The target is the YetF C-terminal domain-containing protein from Geosporobacter subterraneus.

Target sequence: MATEIIIAGHVLYENLKRRNITAKWLIDNLKMMNIKDIREINYASIDEKLQIYIDPYEDHFHKEDTITEEQSSDKN

Starting binder sequence: SALIAALAKAIDDNKDDPDAMIDALIAEVEKNGFSAEAEIEFEGDTVTIKQAIAGLAAAVYWDNEDIKDEELKSFLDSMSDFVNNQ

Structure prediction before any mutation:
Amino acid sequence: MATEIIIAGHVLYENLKRRNITAKWLIDNLKMMNIKDIREINYASIDEKLQIYIDPYEDHFHKEDTITEEQSSDKN
Amino acid sequence: SALIAALAKAIDDNKDDPDAMIDALIAEVEKNGFSAEAEIEFEGDTVTIKQAIAGLAAAVYWDNEDIKDEELKSFLDSMSDFVNNQ
Repeated sequence: MATEIIIAGHVLYENLKRRNITAKWLIDNLKMMNIKDIREINYASIDEKLQIYIDPYEDHFHKEDTITEEQSSDKN
Repeated sequence: SALIAALAKAIDDNKDDPDAMIDALIAEVEKNGFSAEAEIEFEGDTVTIKQAIAGLAAAVYWDNEDIKDEELKSFLDSMSDFVNNQ
């Protein structure tokens, strides 16, 4: 089952501890995946095999059909 | 001000080990009467002190740069505002 480890650019440290995942390991792996800033990550999770899933923010590609546009949460 | 120096030392001593940095920072804030589970407003978000610490440690480790005094002061101010609002 997947465990959330980053939401809206914030590391969920308690979840790392529960999975015995070090912050160092996580950050090193994110950097190897060519992520340059943790704030680029909208959501990240890790499964029981230590595979990381990342959902980046849409600023990499601004296509109108993205779910980010449907979210329309442009209020501060 | 002794807390700021202790936080800066914990970061500097553990710059290559963000997990040790997080643990040291948590220990320092709890030694000074703050609960790591308390919620504060930090950098525009409501987070626990523990979450704020994890963010600071991750940024320091990610950037491989010294933490700025201004950032530490902002963190301390956020914790102090929580206490003052209790």

All structures and binding outcomes here are computed predictions, not experimental measurements.

Binder P18, in helix 2, rests against target A23 and K24. True or false: would the P18V mutant outperform the starting design? False, the two are predicted to tie. Valine keeps both contacts and adds target I27, while binder Y61 loses its hydrogen bond to target K24. The gain and loss may offset each other, and the edit is not kept.

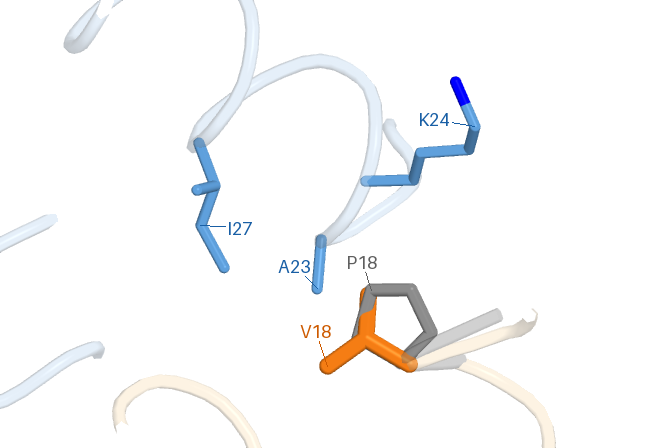
P18V beside target A23, K24 and I27, with the old side chain gray, the new one orange and target residues blue. Throughout, dashed lines are the polar contacts of just the one model drawn; a bond that most other predictions lack is treated as absent in the text.

Binder W62, in helix 3, lies against target I27, L30, K31 and I35 through I38, with hydrogen bonds to K31 and K36. Binder E71, in helix 4, has no lasting contact. How does W62L/E71Y compare with the starting design? It probably outperforms it, and becomes the best design so far. L62 touches only target I27, and Y71 meets target R39. Binder A54, A58 and Y61 gain contacts with target V11, I27 and K31, respectively. Removing the bulky ring may let helix 3 settle closer, though neither edit can be credited alone.

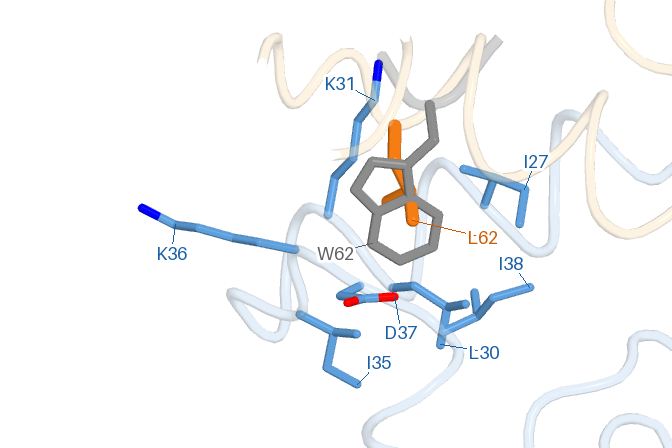
W62L with target I27, L30, K31 and I35 through I38.

Binder A8, in helix 1, makes no steady contact with the target. Does A8I make the binder stickier? No, it is predicted to be about as sticky as the best design so far. Isoleucine also stays clear of the interface, so its extra hydrophobic surface has no target partner. A8 stays.

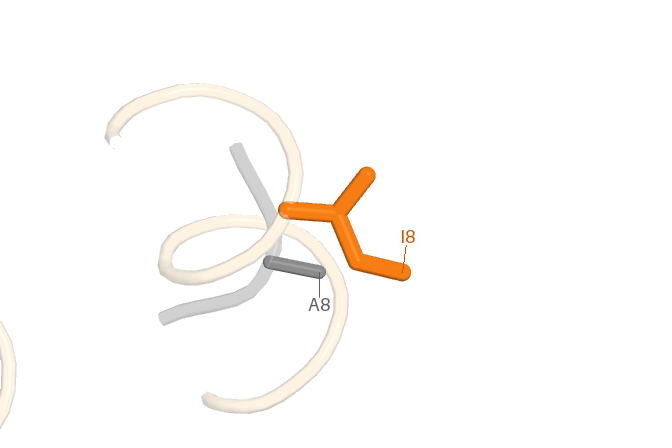
A8I, with no target residue near enough to draw.

Binder E70, in helix 4, forms a salt bridge with target R39. Where does E70L land relative to the best design so far? On par, by prediction. Leucine has no lasting target contact, while binder L62 picks up target D37. The salt bridge seems dispensable, perhaps because water competes for both charges. The edit is not adopted.

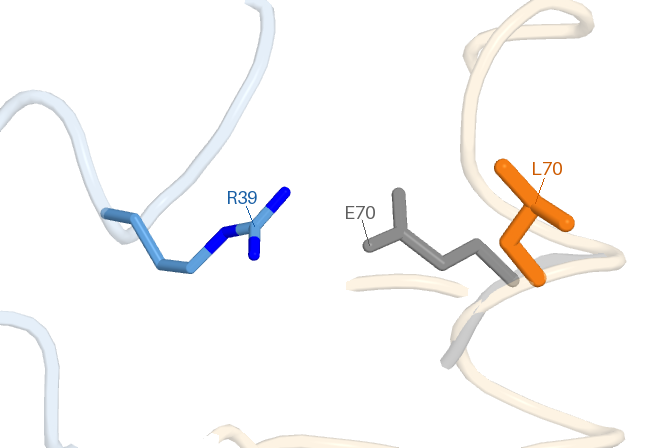
E70L with target R39.

Binder L72 and V83, both in helix 4, have no steady target contacts. What is the consequence of L72K/V83I? Predicted binding is essentially unaltered from the best design so far. Neither new side chain engages the target, which probably explains why even an added charge matters little. Neither edit is kept.

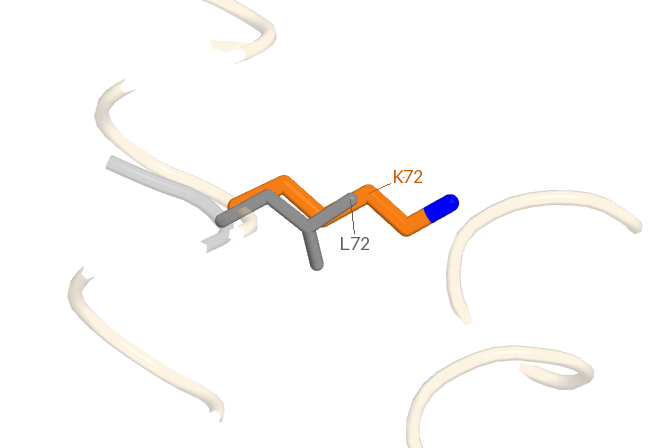
L72K, with no target residue close enough to show.

Binder D19, in helix 2, touches target T22 and A23 and hydrogen-bonds to the backbone of A23 and K24. Binder I67, in helix 4, touches target K36 and D37. How does D19G/I67V alter the interaction? The modelled interaction is about as strong as in the best design so far, which stays in place. G19 only grazes target A23, and V67 retains just D37. The lost contacts do not explain the tie, but this pair of smaller residues appears to be tolerated.

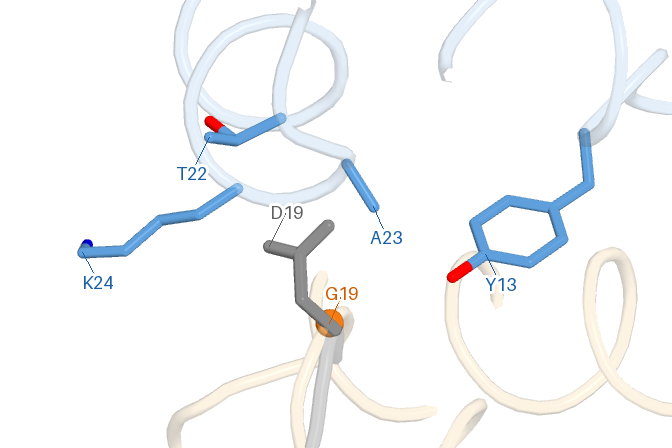
D19G with target Y13, T22, A23 and K24.

Binder L62 contacts target I27 alone. True or false: would L62Y outperform the best design so far? False, it is predicted to underperform, and leucine stays. Tyrosine reaches target I27, K31, I35 and K36, and hydrogen-bonds to the I35 backbone. More contacts need not mean a better fit: like the original tryptophan, a rigid ring here may keep the rest of helix 3 from seating well.

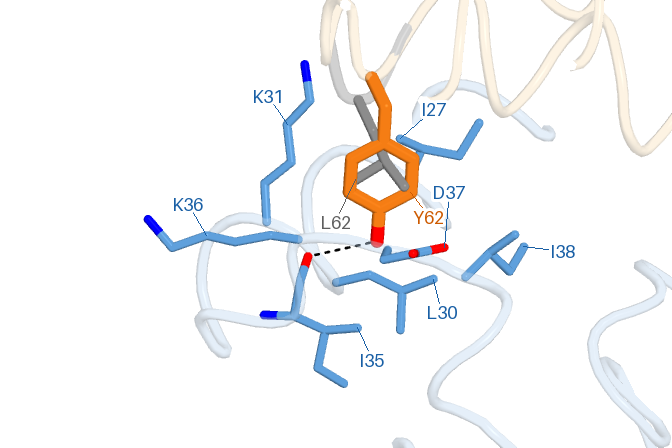
L62Y with target I27, L30, K31 and I35 through I38.

Binder D19 bonds to the target backbone at A23 and K24, and nearby binder I22 leans on target Y13. How does D19F/I22L fare against the best design so far? It probably underperforms by a wide margin and is discarded. No reliable bound arrangement emerges, so new contacts cannot be described. Phenylalanine cannot accept aspartate's hydrogen bonds and may be too bulky, but I22L could share the blame.

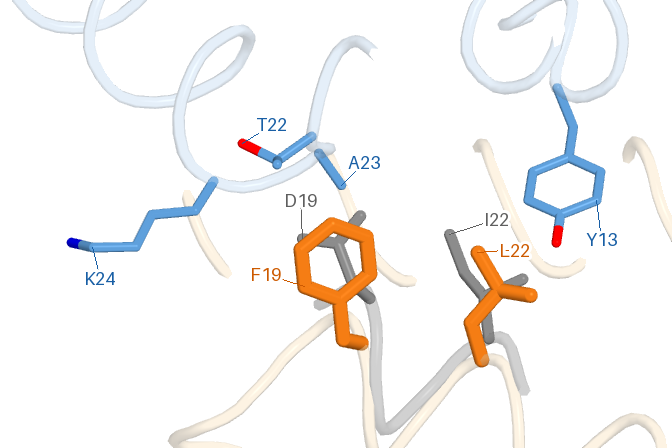
D19F/I22L with target Y13, T22, A23 and K24.

With binder D19 against target T22 through K24, and binder I67 against target K36 and D37, does D19N/I67L make the binder stickier? No, it is predicted to be less sticky than the best design so far and is dropped. N19 preserves both hydrogen bonds but packs against target K24 in place of A23, which binder P18 also loses. L67 keeps only target D37. Either the missing charge or the reshaped side chain at 67 could be responsible.

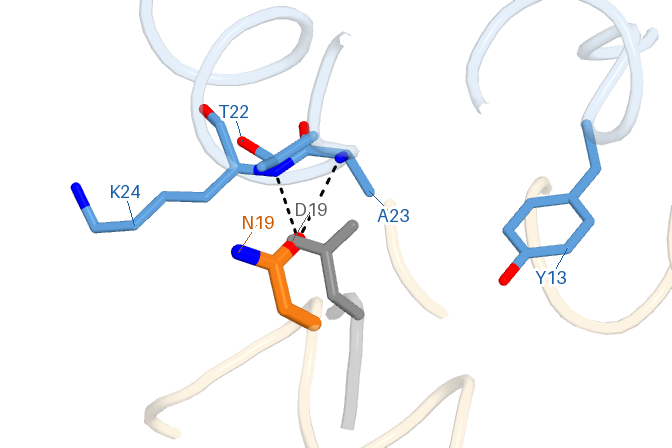
D19N with target Y13, T22, A23 and K24.

Binder P18 sits against target A23 and K24, and binder L62 against target I27. Where does P18I/L62Y land? Its predicted binding falls below the best design so far, so neither edit is kept. I18 retains proline's partners, Y62 again spreads toward target I35 and K36, and binder Y61 loses its hydrogen bond to target K24. Since L62Y is unfavorable alone, it is the likelier cause.

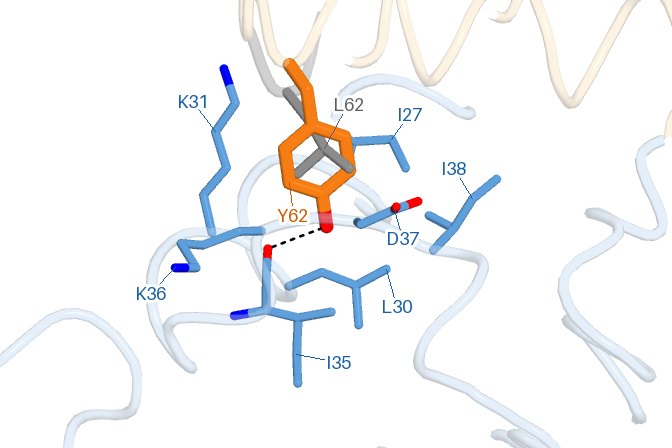
L62Y in the P18I/L62Y mutant, with target I27, L30, K31 and I35 through I38.

Binder D19 hydrogen-bonds to the backbone of both target A23 and K24. What follows from D19E? Predicted binding is reduced relative to the best design so far, and aspartate stays. Glutamate still touches target T22 and bonds to A23, but loses the K24 bond and the packing on A23. Its charge is the same, and glycine was tolerated alongside I67V, so the extra length seems the likely problem.

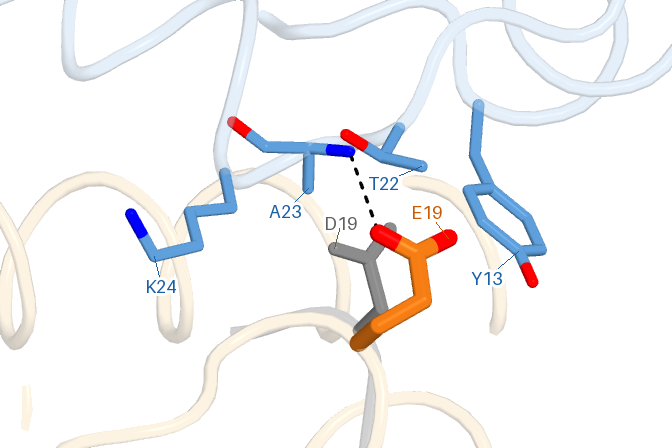
D19E with target Y13, T22, A23 and K24.

Binder D19 meets the start of a target helix at A23 and K24, while binder L62 meets target I27. How does D19R/L62Y alter the interaction? It is predicted to be greatly diminished compared with the best design so far, and the mutant is set aside. The complex cannot be modelled with confidence. The drop exceeds that of L62Y alone, suggesting that a long, positive arginine is ill suited to the backbone NH groups beside target K24.

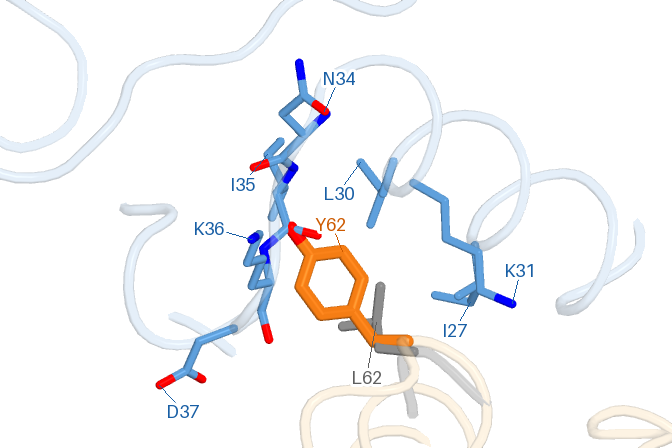
L62Y in the D19R/L62Y mutant, laid onto the earlier design's pose, with target I27, L30, K31 and N34 through D37.

Binder E43, in a loop, forms a salt bridge with target R39. True or false: would E43Y outperform the best design so far? False, a tie is predicted, and the edit is not retained. Tyrosine lies against target R39. Aromatic rings pair well with arginine, so one modest interaction may simply replace another.

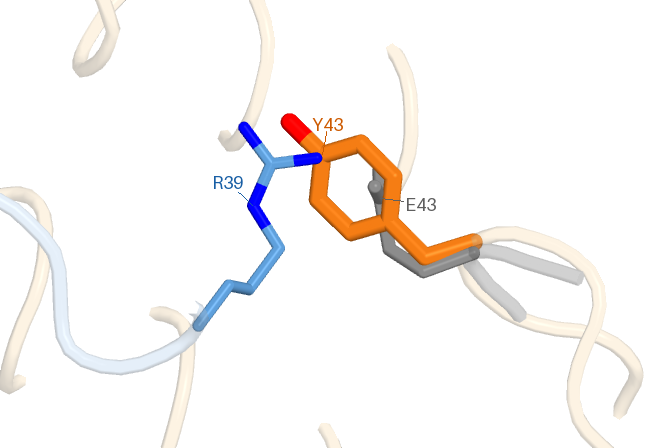
E43Y with target R39.

Binder G55, in helix 3, just brushes target I38. How does G55I compare with the best design so far? It probably underperforms, and glycine stays. Isoleucine contacts target H10, and binder Y71 gains a hydrogen bond to target R39. These gains do not explain the decline, though a branched side chain may crowd a spot where the helix needs to approach closely.

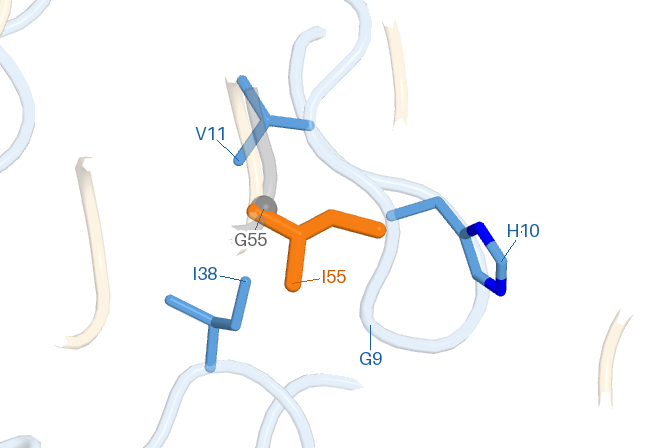
G55I with target G9, H10, V11 and I38.

The only target partner of binder L62 is I27. Does L62I make the binder stickier? No, it is expected to be about as sticky as the best design so far, so L62 remains. Isoleucine keeps target I27 and adds K36. Together with the tyrosine result, this suggests that a medium aliphatic side chain suits the site, whatever its branching.

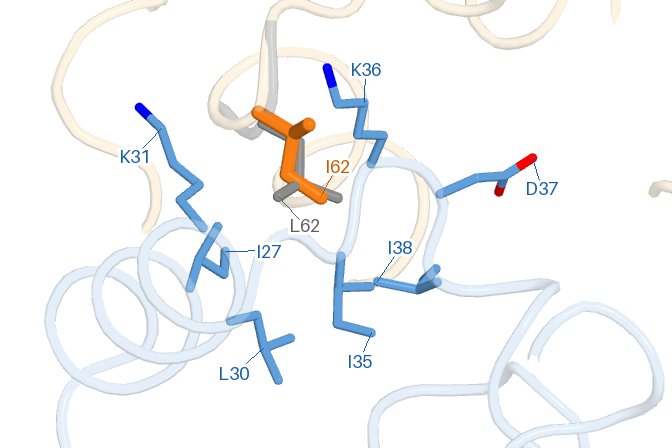
L62I with target I27, L30, K31 and I35 through I38.

Binder E43 pairs its negative charge with target R39. Where does E43M land relative to the best design so far? Above it in predicted binding, so the edit is carried forward. Methionine makes only glancing contact with target R39, while binder Y71 gains a hydrogen bond to target D37. Tyrosine at 43 also removed the charge and only tied, so that alone is not the explanation. Flexible methionine may leave Y71 freer to find a better position.

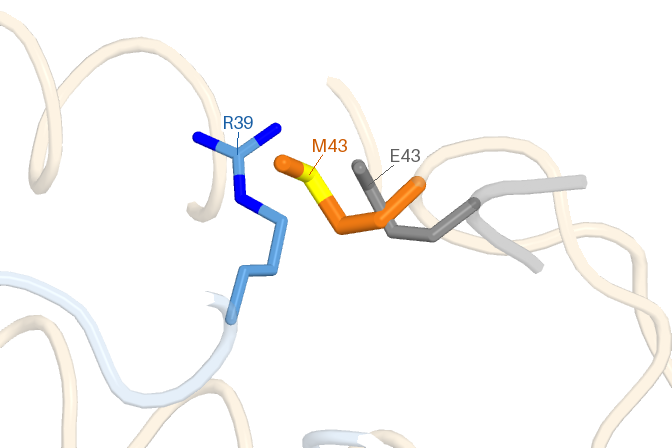
E43M with target R39.

Binder Y61, in helix 3, lies across target K24, I27, D28 and K31, hydrogen-bonding to K24 and D28 and, through its backbone, to K31. Binder Y71 touches and bonds to target D37. What is the consequence of Y61V/Y71F? Predicted binding is reduced from the best design so far, and both tyrosines stay. V61 keeps only target I27 and the backbone bond, while F71 shifts to target I38 and R39. Binder P18 and K50 gain contacts with target I27 and Y13, respectively. These probably cannot replace the lost ring and two hydroxyls, though the edits' shares are unknown.

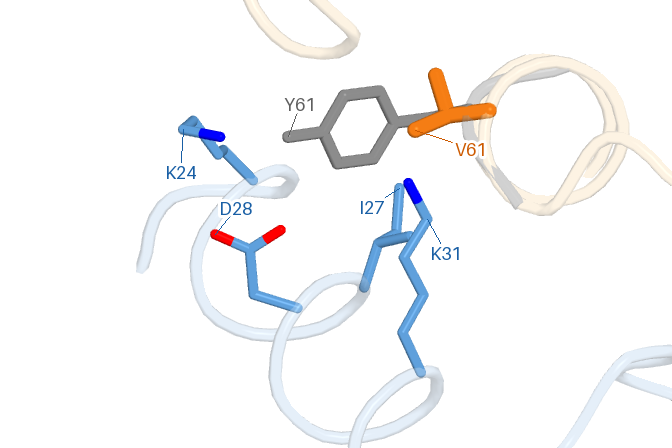
Y61V with target K24, I27, D28 and K31.

Binder I67 rests on target K36 and D37. How does I67L alter the interaction? The predicted interaction is weaker than in the best design so far, and the edit is dropped. Leucine keeps only target D37. Valine did likewise in a mutant that tied, so losing K36 is an incomplete explanation. Branching next to the backbone, shared by isoleucine and valine, may matter. This edit could also account for the D19N/I67L decline.

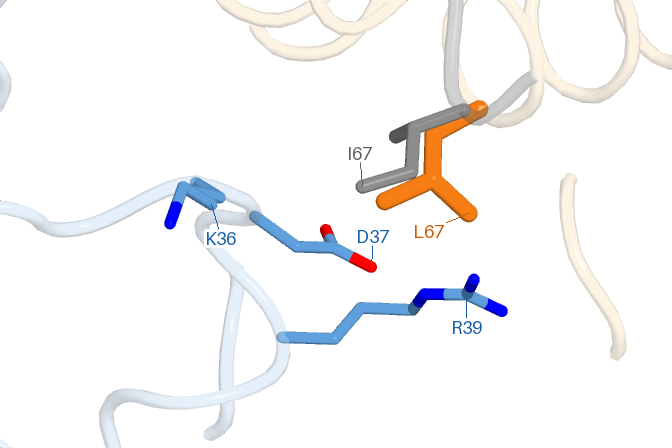
I67L with target K36, D37 and R39.

The best design overall is E43M/W62L/E71Y, which has a confidently modelled interface and is predicted to bind far better than the starting design.

Final binder sequence: SALIAALAKAIDDNKDDPDAMIDALIAEVEKNGFSAEAEIEFMGDTVTIKQAIAGLAAAVYLDNEDIKDEYLKSFLDSMSDFVNNQ

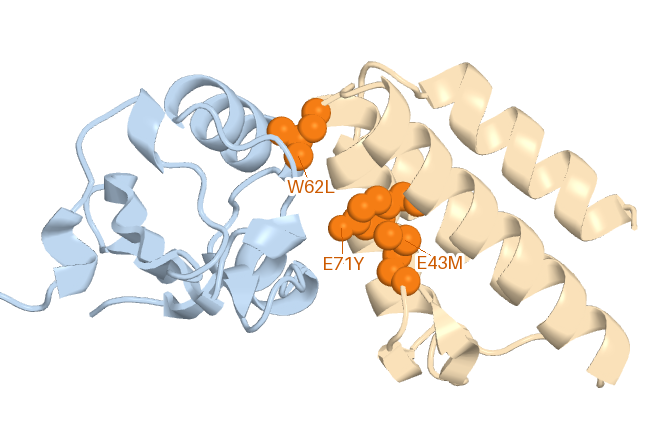
The final complex, with the target pale blue, the binder pale orange and side chains that differ from the start as orange spheres.

The predictions favor a binder whose helix 3 lies close against target V11, I27 and I38. That means small residues at binder 54, 55 and 58, a tyrosine at 61 spanning target K24 to K31, and leucine or isoleucine at 62. Around target K36, D37 and R39, they favor a beta-branched residue at binder 67, tyrosine at 71 and methionine at 43, while either salt bridge to R39 appears dispensable. Binder 19 is best kept short, with aspartate fitting the target backbone at A23 and K24. Binder D23, D45, K50 and N64 supply polar contacts to target Y13, H10, E14 and K36, respectively, though none was varied.

The predictions argue against long or bulky residues at binder 19, bulk at 55, aromatic rings at 62 and leucine at 67. Edits away from the interface change little, and added contacts are no guarantee of stronger predicted binding.